Antibody Fv variants against a UPF0033 domain-containing protein

Target, a UPF0033 domain-containing protein: MTEKLDITGKVCPFCVLSVDQKLKTMQTGDTLTVLCDHGSAATGSIPEYAEMKGWKSSVKLIEHGLWEIIITKS

Starting Fv: VH: EVQLVQSGAEVKKPGSSVKVSCKASGGTFRDLAISWVRQAPGQGLEWMGGIDAEFGIANYAQKFQGRVTITADESTSTAYMELSSLRSEDTAVYYCARLVTVGDSIGIWGQGTLVTVSS VL: NFMLTQPHSVSESPGKTVTISCTRSSGSIGLSAFYWYQQRPGSAPTTVIYRSTRRPSGVPDRFSGSIDSSSNSASLTISGLKTEDEADYYCQSFDNSTSERVFGGGTKLTVL

Predicted starting complex, target first:
Amino acid sequence: MTEKLDITGKVCPFCVLSVDQKLKTMQTGDTLTVLCDHGSAATGSIPEYAEMKGWKSSVKLIEHGLWEIIITKS
Amino acid sequence: EVQLVQSGAEVKKPGSSVKVSCKASGGTFRDLAISWVRQAPGQGLEWMGGIDAEFGIANYAQKFQGRVTITADESTSTAYMELSSLRSEDTAVYYCARLVTVGDSIGIWGQGTLVTVSS
Amino acid sequence: NFMLTQPHSVSESPGKTVTISCTRSSGSIGLSAFYWYQQRPGSAPTTVIYRSTRRPSGVPDRFSGSIDSSSNSASLTISGLKTEDEADYYCQSFDNSTSERVFGGGTKLTVL
Repeated sequence: MTEKLDITGKVCPFCVLSVDQKLKTMQTGDTLTVLCDHGSAATGSIPEYAEMKGWKSSVKLIEHGLWEIIITKS
Repeated sequence: EVQLVQSGAEVKKPGSSVKVSCKASGGTFRDLAISWVRQAPGQGLEWMGGIDAEFGIANYAQKFQGRVTITADESTSTAYMELSSLRSEDTAVYYCARLVTVGDSIGIWGQGTLVTVSS
Repeated sequence: NFMLTQPHSVSESPGKTVTISCTRSSGSIGLSAFYWYQQRPGSAPTTVIYRSTRRPSGVPDRFSGSIDSSSNSASLTISGLKTEDEADYYCQSFDNSTSERVFGGGTKLTVL
């Protein structure tokens, strides 16, 4: 299952909190695609959150000021 | 489609407090991040702080820390900004706004509330 | 902490093109998206550019936003100037370290 979460407009700590709340509703093996416009969250806090859980993530800059983070709940 | 409607103009004495309301309609209040921005006469825009309505937690510009309190009431879809220890330099138009775009929704500003601080 | 510096005023004739700059004083411009707001006298601001380069629905395509990493600046470009474009324009971005929103000082556009 692939789900989407748009957290554009949120700032720390709400970026990671929103991601955490969404992933808690998802099953192991599911993929979450996160759209984020807060650079320190997209390139730091959210990937670090995934690493602490032991889950894979990737980050892609889509355009200036907009990142896509993909997290696989494993 | 989301609209922000603010409370009316106020005249205040130095040293008092003012509380401005911002009622949201036409959308889901929980999804809103509401900012407060002020503009003194002839001056630019100045961000004061904001609140994430989903989490009910506010953050503040350092300049206003200790004098401003921002809250939200989901049951009435209303955000509030209270500024204490008013001074004449606090005379300004105070706006509530969603400054960023969420999904297909465009950033939206309230009509503004003039607060005049005079003796 | 950083500042966003805009020219105080710019002017140009109807039909011409104007560019308003917004320079970030420290840290990389790539850290956060930029937003542009138009404010006509006596009115609340409205958004004309979001996420650095995008236009909201209803904003004419003669408004465009851009980023120049070499000068650490964002720009708002208005082509085919009309008298109704006469307004104050503000840029805005995030300070990632403080989670504060930072506005530029504003630019008064006069259409002569």

The heavy chain meets target Gly9 and Lys10 and a helix bearing Phe14, Leu17 and Gln21. The light chain covers target Val11, Asp37 to Ser40, and Glu63 to Leu66. Numbering is sequential along each chain. All structures and effects come from computational prediction, not measurement.

The first candidate combines heavy-chain I57Y/N59G with light-chain N96R/R101S. In that order, the original residues touch target Phe14, Val11 (faintly), Ser40 and the Gly9 backbone. Predicted binding is impaired, so the start remains the incumbent. No reliable pose emerges to explain why.

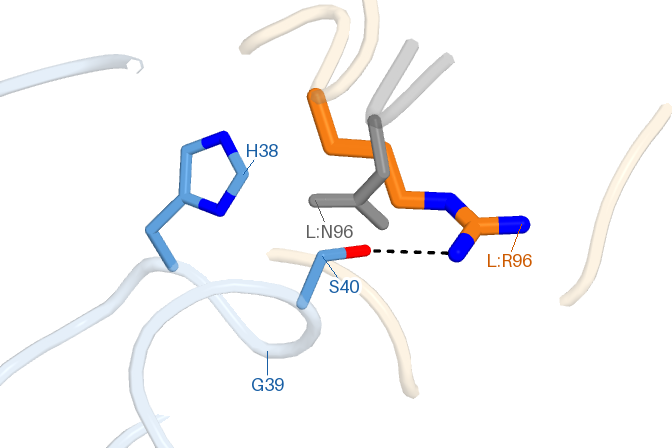
Light-chain N96R near target His38, Gly39 and Ser40, with the old side chain gray, the new one orange and target residues blue. In every panel, a dashed line is a polar contact in that particular model; the text counts only contacts that most of the models share.

Light-chain A33G/S99D changes an alanine resting on target Gly65 and a serine against target Val11. The interface is predicted to become much stronger, and both edits are carried forward. Light-chain Asp99 keeps the Val11 contact and hydrogen-bonds to target His38, while light-chain Leu31 settles against target Gly39. The added bond, the room left by glycine, or both may be responsible.

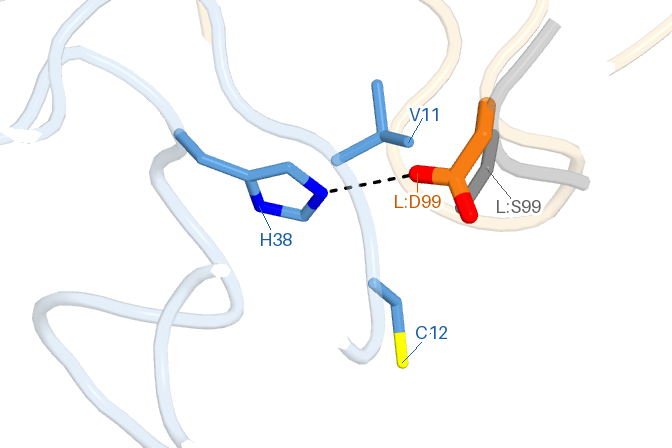
Light-chain S99D with target Val11, Cys12 and His38.

Light-chain I29T/L31M/N96S alters residues that hydrogen-bond, respectively, to target His64, Gly39 and the His38 to Ser40 stretch. This candidate is predicted to perform far worse than the incumbent. The threonine has no stable contact, the methionine moves to target Leu61 and Trp67, and the serine bonds only to Ser40. A thinner hydrogen-bond network is the likely cause.

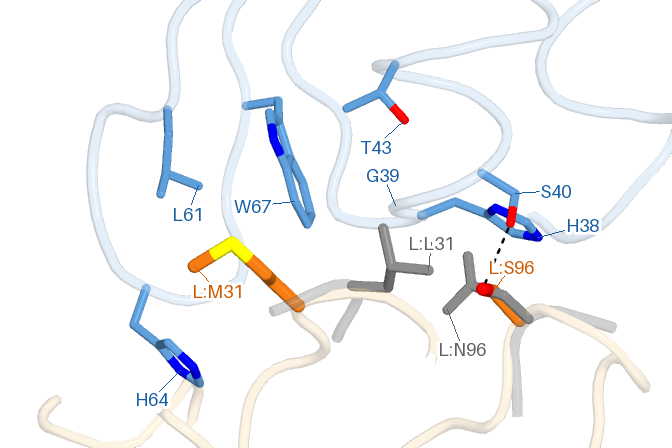
Light-chain L31M/N96S with target His38, Gly39, Ser40, Leu61 and Trp67.

Heavy-chain D52Y/I57M comes with light-chain I29N. The aspartate forms a salt bridge with target Lys10, both heavy-chain residues touch target Phe14, and the light-chain isoleucine's backbone bonds to target His64. In the model, these edits appear to compromise binding severely. The pose shifts, tyrosine offers Lys10 only packing, and the His64 bond disappears. These losses probably outweigh methionine's added reach to target Leu17.

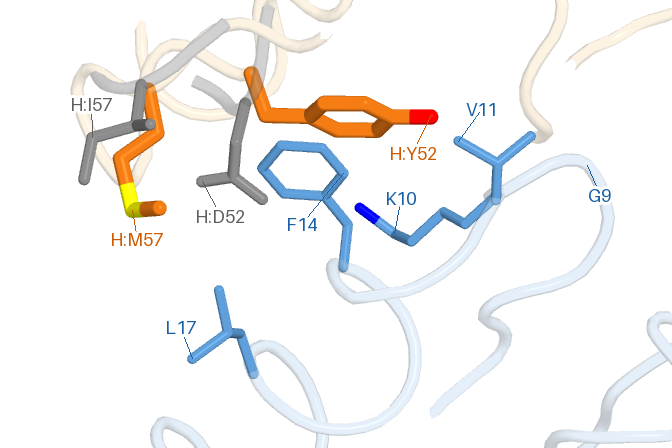
Heavy-chain D52Y/I57M with target Lys10, Phe14 and Leu17, the old binder overlaid on the new pose.

Heavy-chain R30T/D52F with light-chain R51L replaces a hydrogen-bond partner of the target Thr8 backbone and the salt-bridge partners of target Lys10 and Glu63. Predicted binding is greatly impaired. The pose is uncertain, so lost charge pairing is only a plausible explanation.

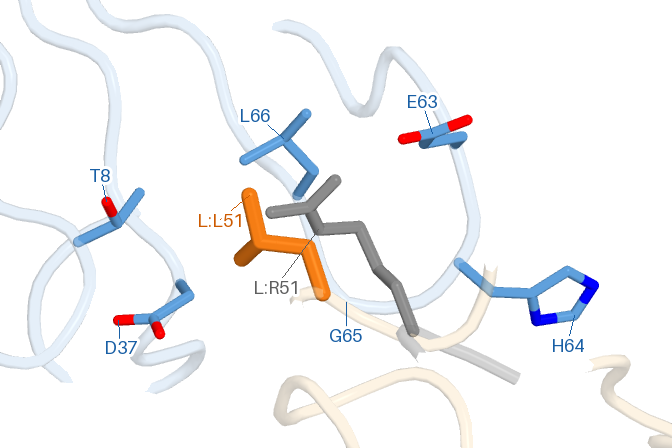
Light-chain R51L with target Glu63, Gly65 and Leu66.

Heavy-chain F55Y accompanies light-chain S32R/Y35F/R54I. The phenylalanine lies along the target helix, the arginine pairs with target Glu63, and the other two only graze the target. The interface is expected to become much weaker. Heavy-chain Tyr55 adds hydrogen bonds to target Ser18 and Gln21, and light-chain Arg32 reaches target His38, but light-chain Ile54 merely rests on Glu63. The missing salt bridge may contribute.

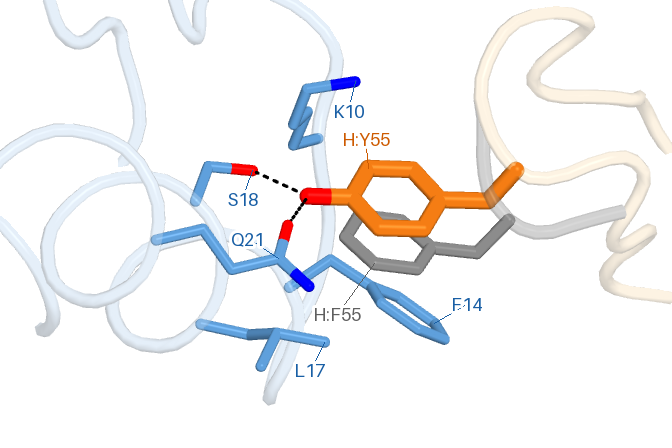
Heavy-chain F55Y with target Phe14, Leu17, Ser18 and Gln21.

Heavy-chain D52E/I57V with light-chain R54Y changes the respective partners of target Lys10, Phe14 and Glu63. The candidate is predicted to perform far worse than the incumbent. It has no dependable pose, so the effect of the longer acid cannot be told from that of the smaller hydrophobe or the lost positive charge.

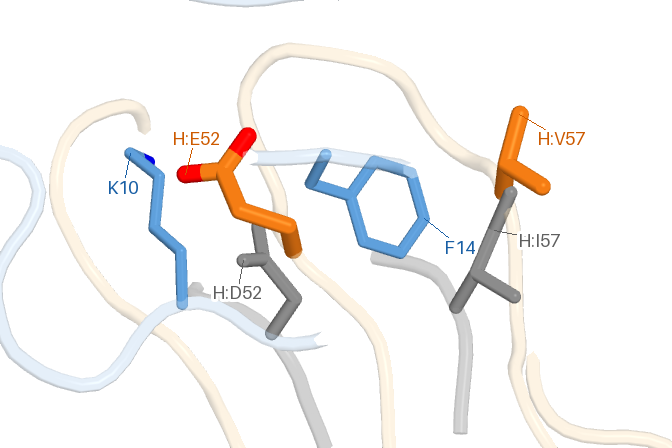
Heavy-chain D52E/I57V with target Lys10 and Phe14.

Light-chain R54Q/N96D replaces the arginine paired with target Glu63 and the asparagine bonded to target His38, Gly39 and Ser40. The edits appear to compromise modelled binding heavily. Glutamine reduces the salt bridge to a hydrogen bond, aspartate hardly engages, and the CDR-L1 backbone bonds rearrange. Unlike asparagine, an aspartate side chain cannot donate hydrogen bonds, which may explain its poor fit.

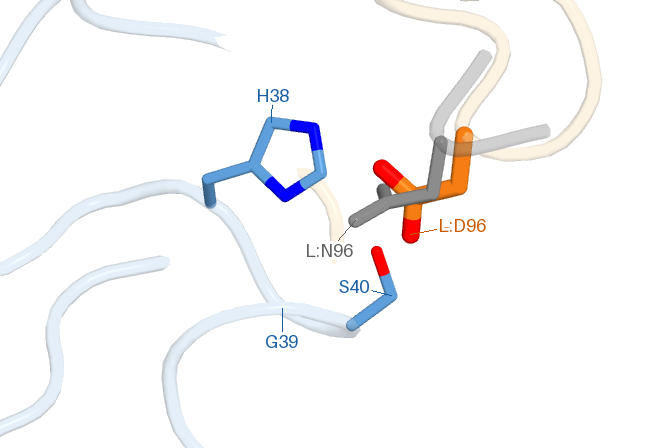
Light-chain N96D with target His38, Gly39 and Ser40.

Heavy-chain A33V/I57M/T101I/V102K involves an isoleucine on target Phe14, a valine skimming target Asp6 and Thr8, and two residues without stable contacts. Predicted binding is improved, and this candidate becomes the incumbent. Heavy-chain Lys102 lies against Asp6 and bonds to the Thr8 backbone, methionine keeps the Phe14 contact, and the other two touch little or nothing. A positive charge near Asp6 plausibly helps, though no edit is isolated.

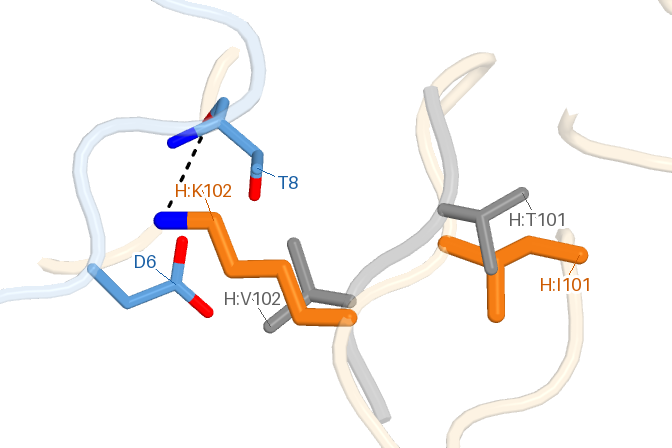
Heavy-chain T101I/V102K with target Asp6 and Thr8.

Light-chain L31H/R54K/D99S changes the partners of target Gly39, Glu63 and His38, respectively. The computed interface becomes weaker. Lysine preserves the salt bridge, but histidine moves to target Leu61, Gly65 and Trp67, serine lacks the His38 bond, and light-chain Asn96 loses its bonds to target Ser40. A looser hold on His38 to Ser40 is the likely cost.

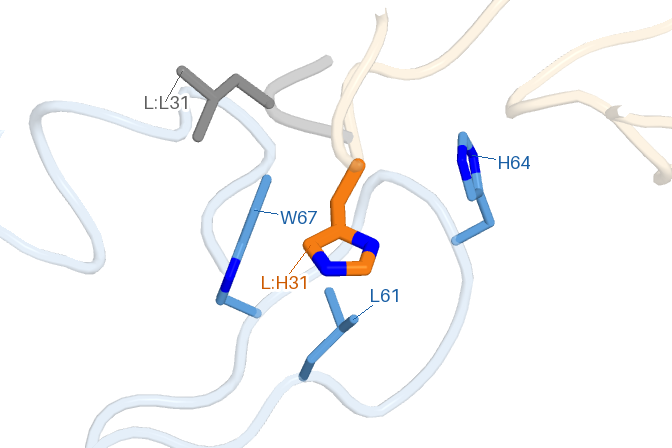
Light-chain L31H with target Leu61, His64 and Trp67, the old binder overlaid on the new pose.

Heavy-chain K102V joins light-chain L31H/G33V/D99E. The lysine contacts target Asp6 and Thr8, the leucine Gly39, and the aspartate Val11 and His38, while the glycine brushes His64 and Gly65. The candidate is expected to perform far worse than the incumbent. Heavy-chain Val102 scarcely reaches the target, and the new light-chain residues rest on target Trp67, Gly65 and Cys12. Losing the Thr8, His38 and Gly39 hydrogen bonds together probably accounts for the drop.

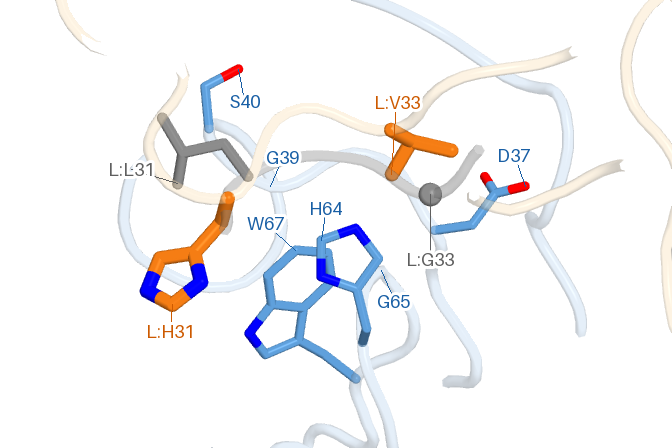
Light-chain L31H/G33V with target Gly39, Gly65 and Trp67.

Heavy-chain D52Y with light-chain L31V replaces an acid paired with target Lys10 and the leucine on target Gly39. In the prediction, the pair appears to compromise binding severely. Tyrosine lies against target Lys10 and Phe14 without a salt bridge, and valine keeps the Gly39 backbone bond but not the packing. Light-chain Arg51 also loses its salt bridge to target Glu63, so poorer charge pairing may matter on both chains.

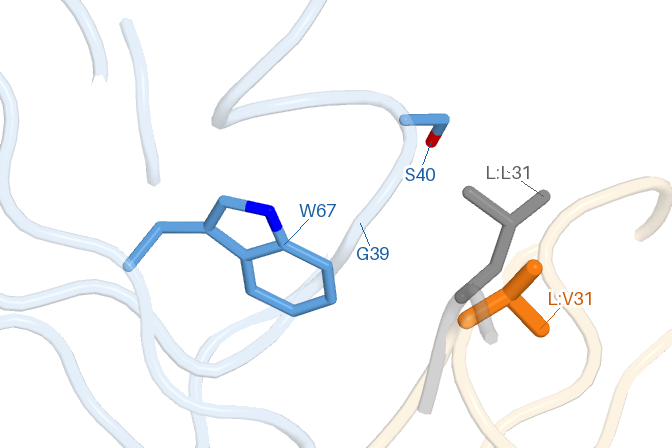
Light-chain L31V with target Gly39, Ser40 and Trp67.

Light-chain L31K/F94Y/D99S changes the leucine on target Gly39 and two residues touching target Val11 and His38. Predicted binding is impaired. Lysine shifts to target Leu61, Gly65 and Trp67, tyrosine makes only glancing contacts, and serine retains just Val11. Withdrawal from His38 and Gly39 again seems a likely cause.

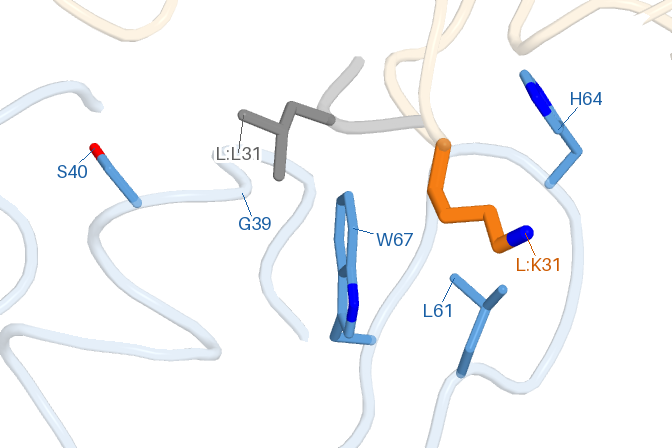
Light-chain L31K with target Gly39, Leu61 and Trp67.

Heavy-chain E54Y is combined with light-chain G30T/F94S/R101Y. The glutamate pairs with target Lys10, the phenylalanine covers target Val11 and His38, and the other two make marginal contact. The interface is predicted to become much weaker. Heavy-chain Tyr54 turns to target Gln21, light-chain Tyr101 meets Val11, and the serine and threonine hardly touch. Losing a Lys10 salt bridge is one plausible reason.

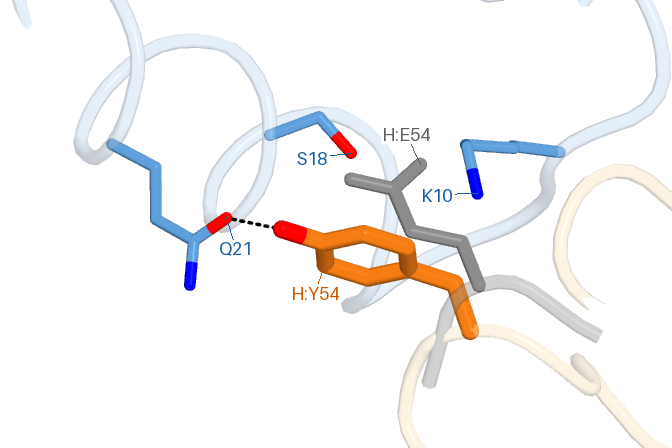
Heavy-chain E54Y with target Lys10, Ser18 and Gln21.

Light-chain I29Q/D99W replaces residues hydrogen-bonded to target His64 and His38. In the model, this candidate performs far worse than the incumbent. Glutamine has no lasting contact, while tryptophan spreads over target His38 to Ser40 and light-chain Leu31 leaves Gly39. The bulky ring may crowd out its neighbors.

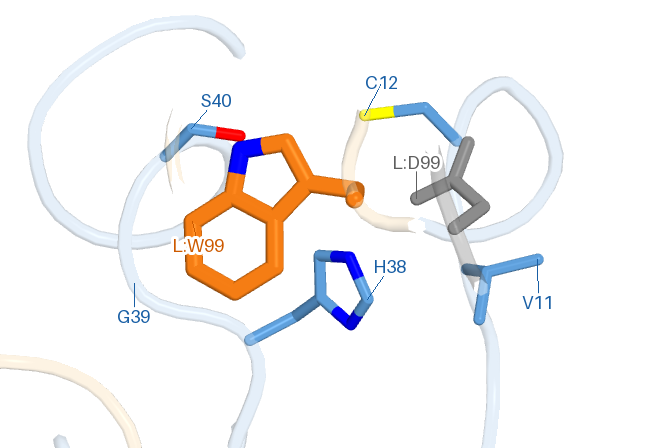
Light-chain D99W with target Val11, His38, Gly39 and Ser40.

Heavy-chain F55W with light-chain F94S changes one ring on the target helix and another on target Val11 and His38. The pair appears roughly neutral for predicted binding, and the incumbent stays. Tryptophan keeps the helix packing and hydrogen-bonds to target Ser18, whereas serine loses contact. A gain may offset a loss, or neither may matter much.

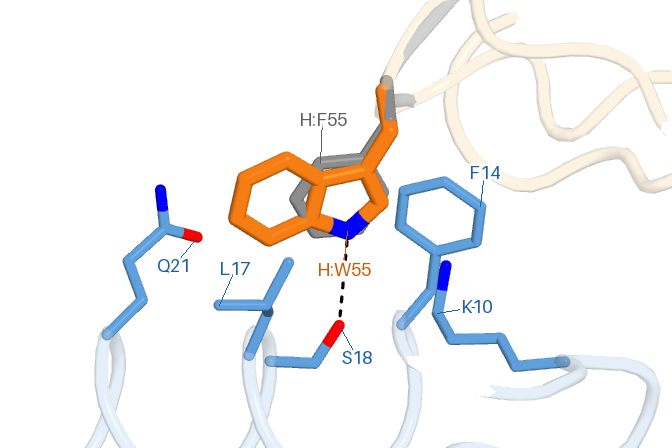
Heavy-chain F55W with target Phe14, Leu17, Ser18 and Gln21.

Heavy-chain V100T comes with light-chain G30S/F94L. The valine rests on target Thr8 and Gly9, the glycine brushes His64 and Trp67, and the phenylalanine covers Val11 and His38. Predicted binding is improved, and all three edits are kept. Threonine retains Gly9, serine stays peripheral, and leucine retains both contacts, which explains little. The benefit may lie in new packing elsewhere: heavy-chain Val33 and Asp52 on target Lys10 and Phe14, and light-chain Arg51 on target Gly65.

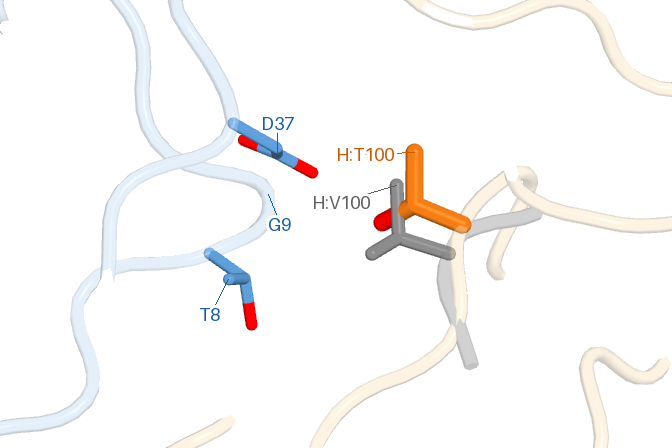
Heavy-chain V100T with target Thr8, Gly9 and Asp37.

The best design overall carries heavy-chain A33V/I57M/V100T/T101I/V102K and light-chain G30S/A33G/F94L/S99D. Its interface is confidently modelled, and its predicted binding is far better than that of the start.

Final Fv: VH: EVQLVQSGAEVKKPGSSVKVSCKASGGTFRDLVISWVRQAPGQGLEWMGGIDAEFGMANYAQKFQGRVTITADESTSTAYMELSSLRSEDTAVYYCARLTIKGDSIGIWGQGTLVTVSS VL: NFMLTQPHSVSESPGKTVTISCTRSSGSISLSGFYWYQQRPGSAPTTVIYRSTRRPSGVPDRFSGSIDSSSNSASLTISGLKTEDEADYYCQSLDNSTDERVFGGGTKLTVL

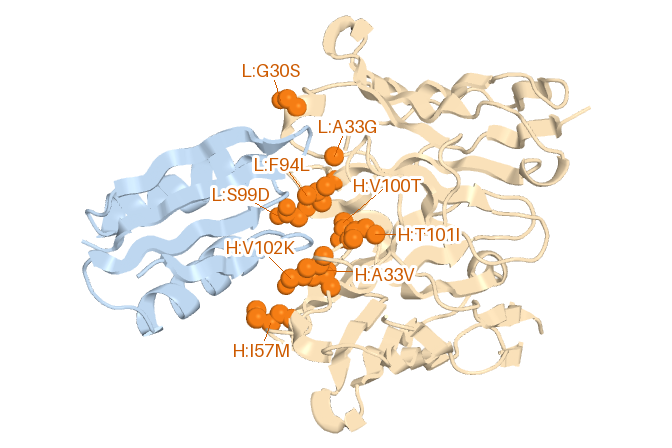
The final complex, with the target pale blue, the binder pale orange and side chains that differ from the start as orange spheres.

The predictions favor a binder that matches the target's charges: heavy-chain Asp52 and Glu54 around target Lys10, light-chain Arg54 against target Glu63, and perhaps heavy-chain Lys102 beside target Asp6. They also favor a close hold on target His38 to Ser40, through light-chain Leu31, the amide of light-chain Asn96 and the short acid of light-chain Asp99. Nearby, light-chain Ile29 bonds through its backbone to target His64, and light-chain position 33 stays small. The target helix suits an aromatic residue at heavy-chain position 55 and an aliphatic one at 57, while target Val11 and His38 accept leucine at light-chain position 94.

Because edits come in groups, these preferences are inferences. The predictions disfavor candidates that trade salt bridges for neutral packing, put a bulky ring at light-chain position 99, or replace light-chain Ile29, Leu31 or Asn96, even when new contacts form with target Leu61 and Trp67.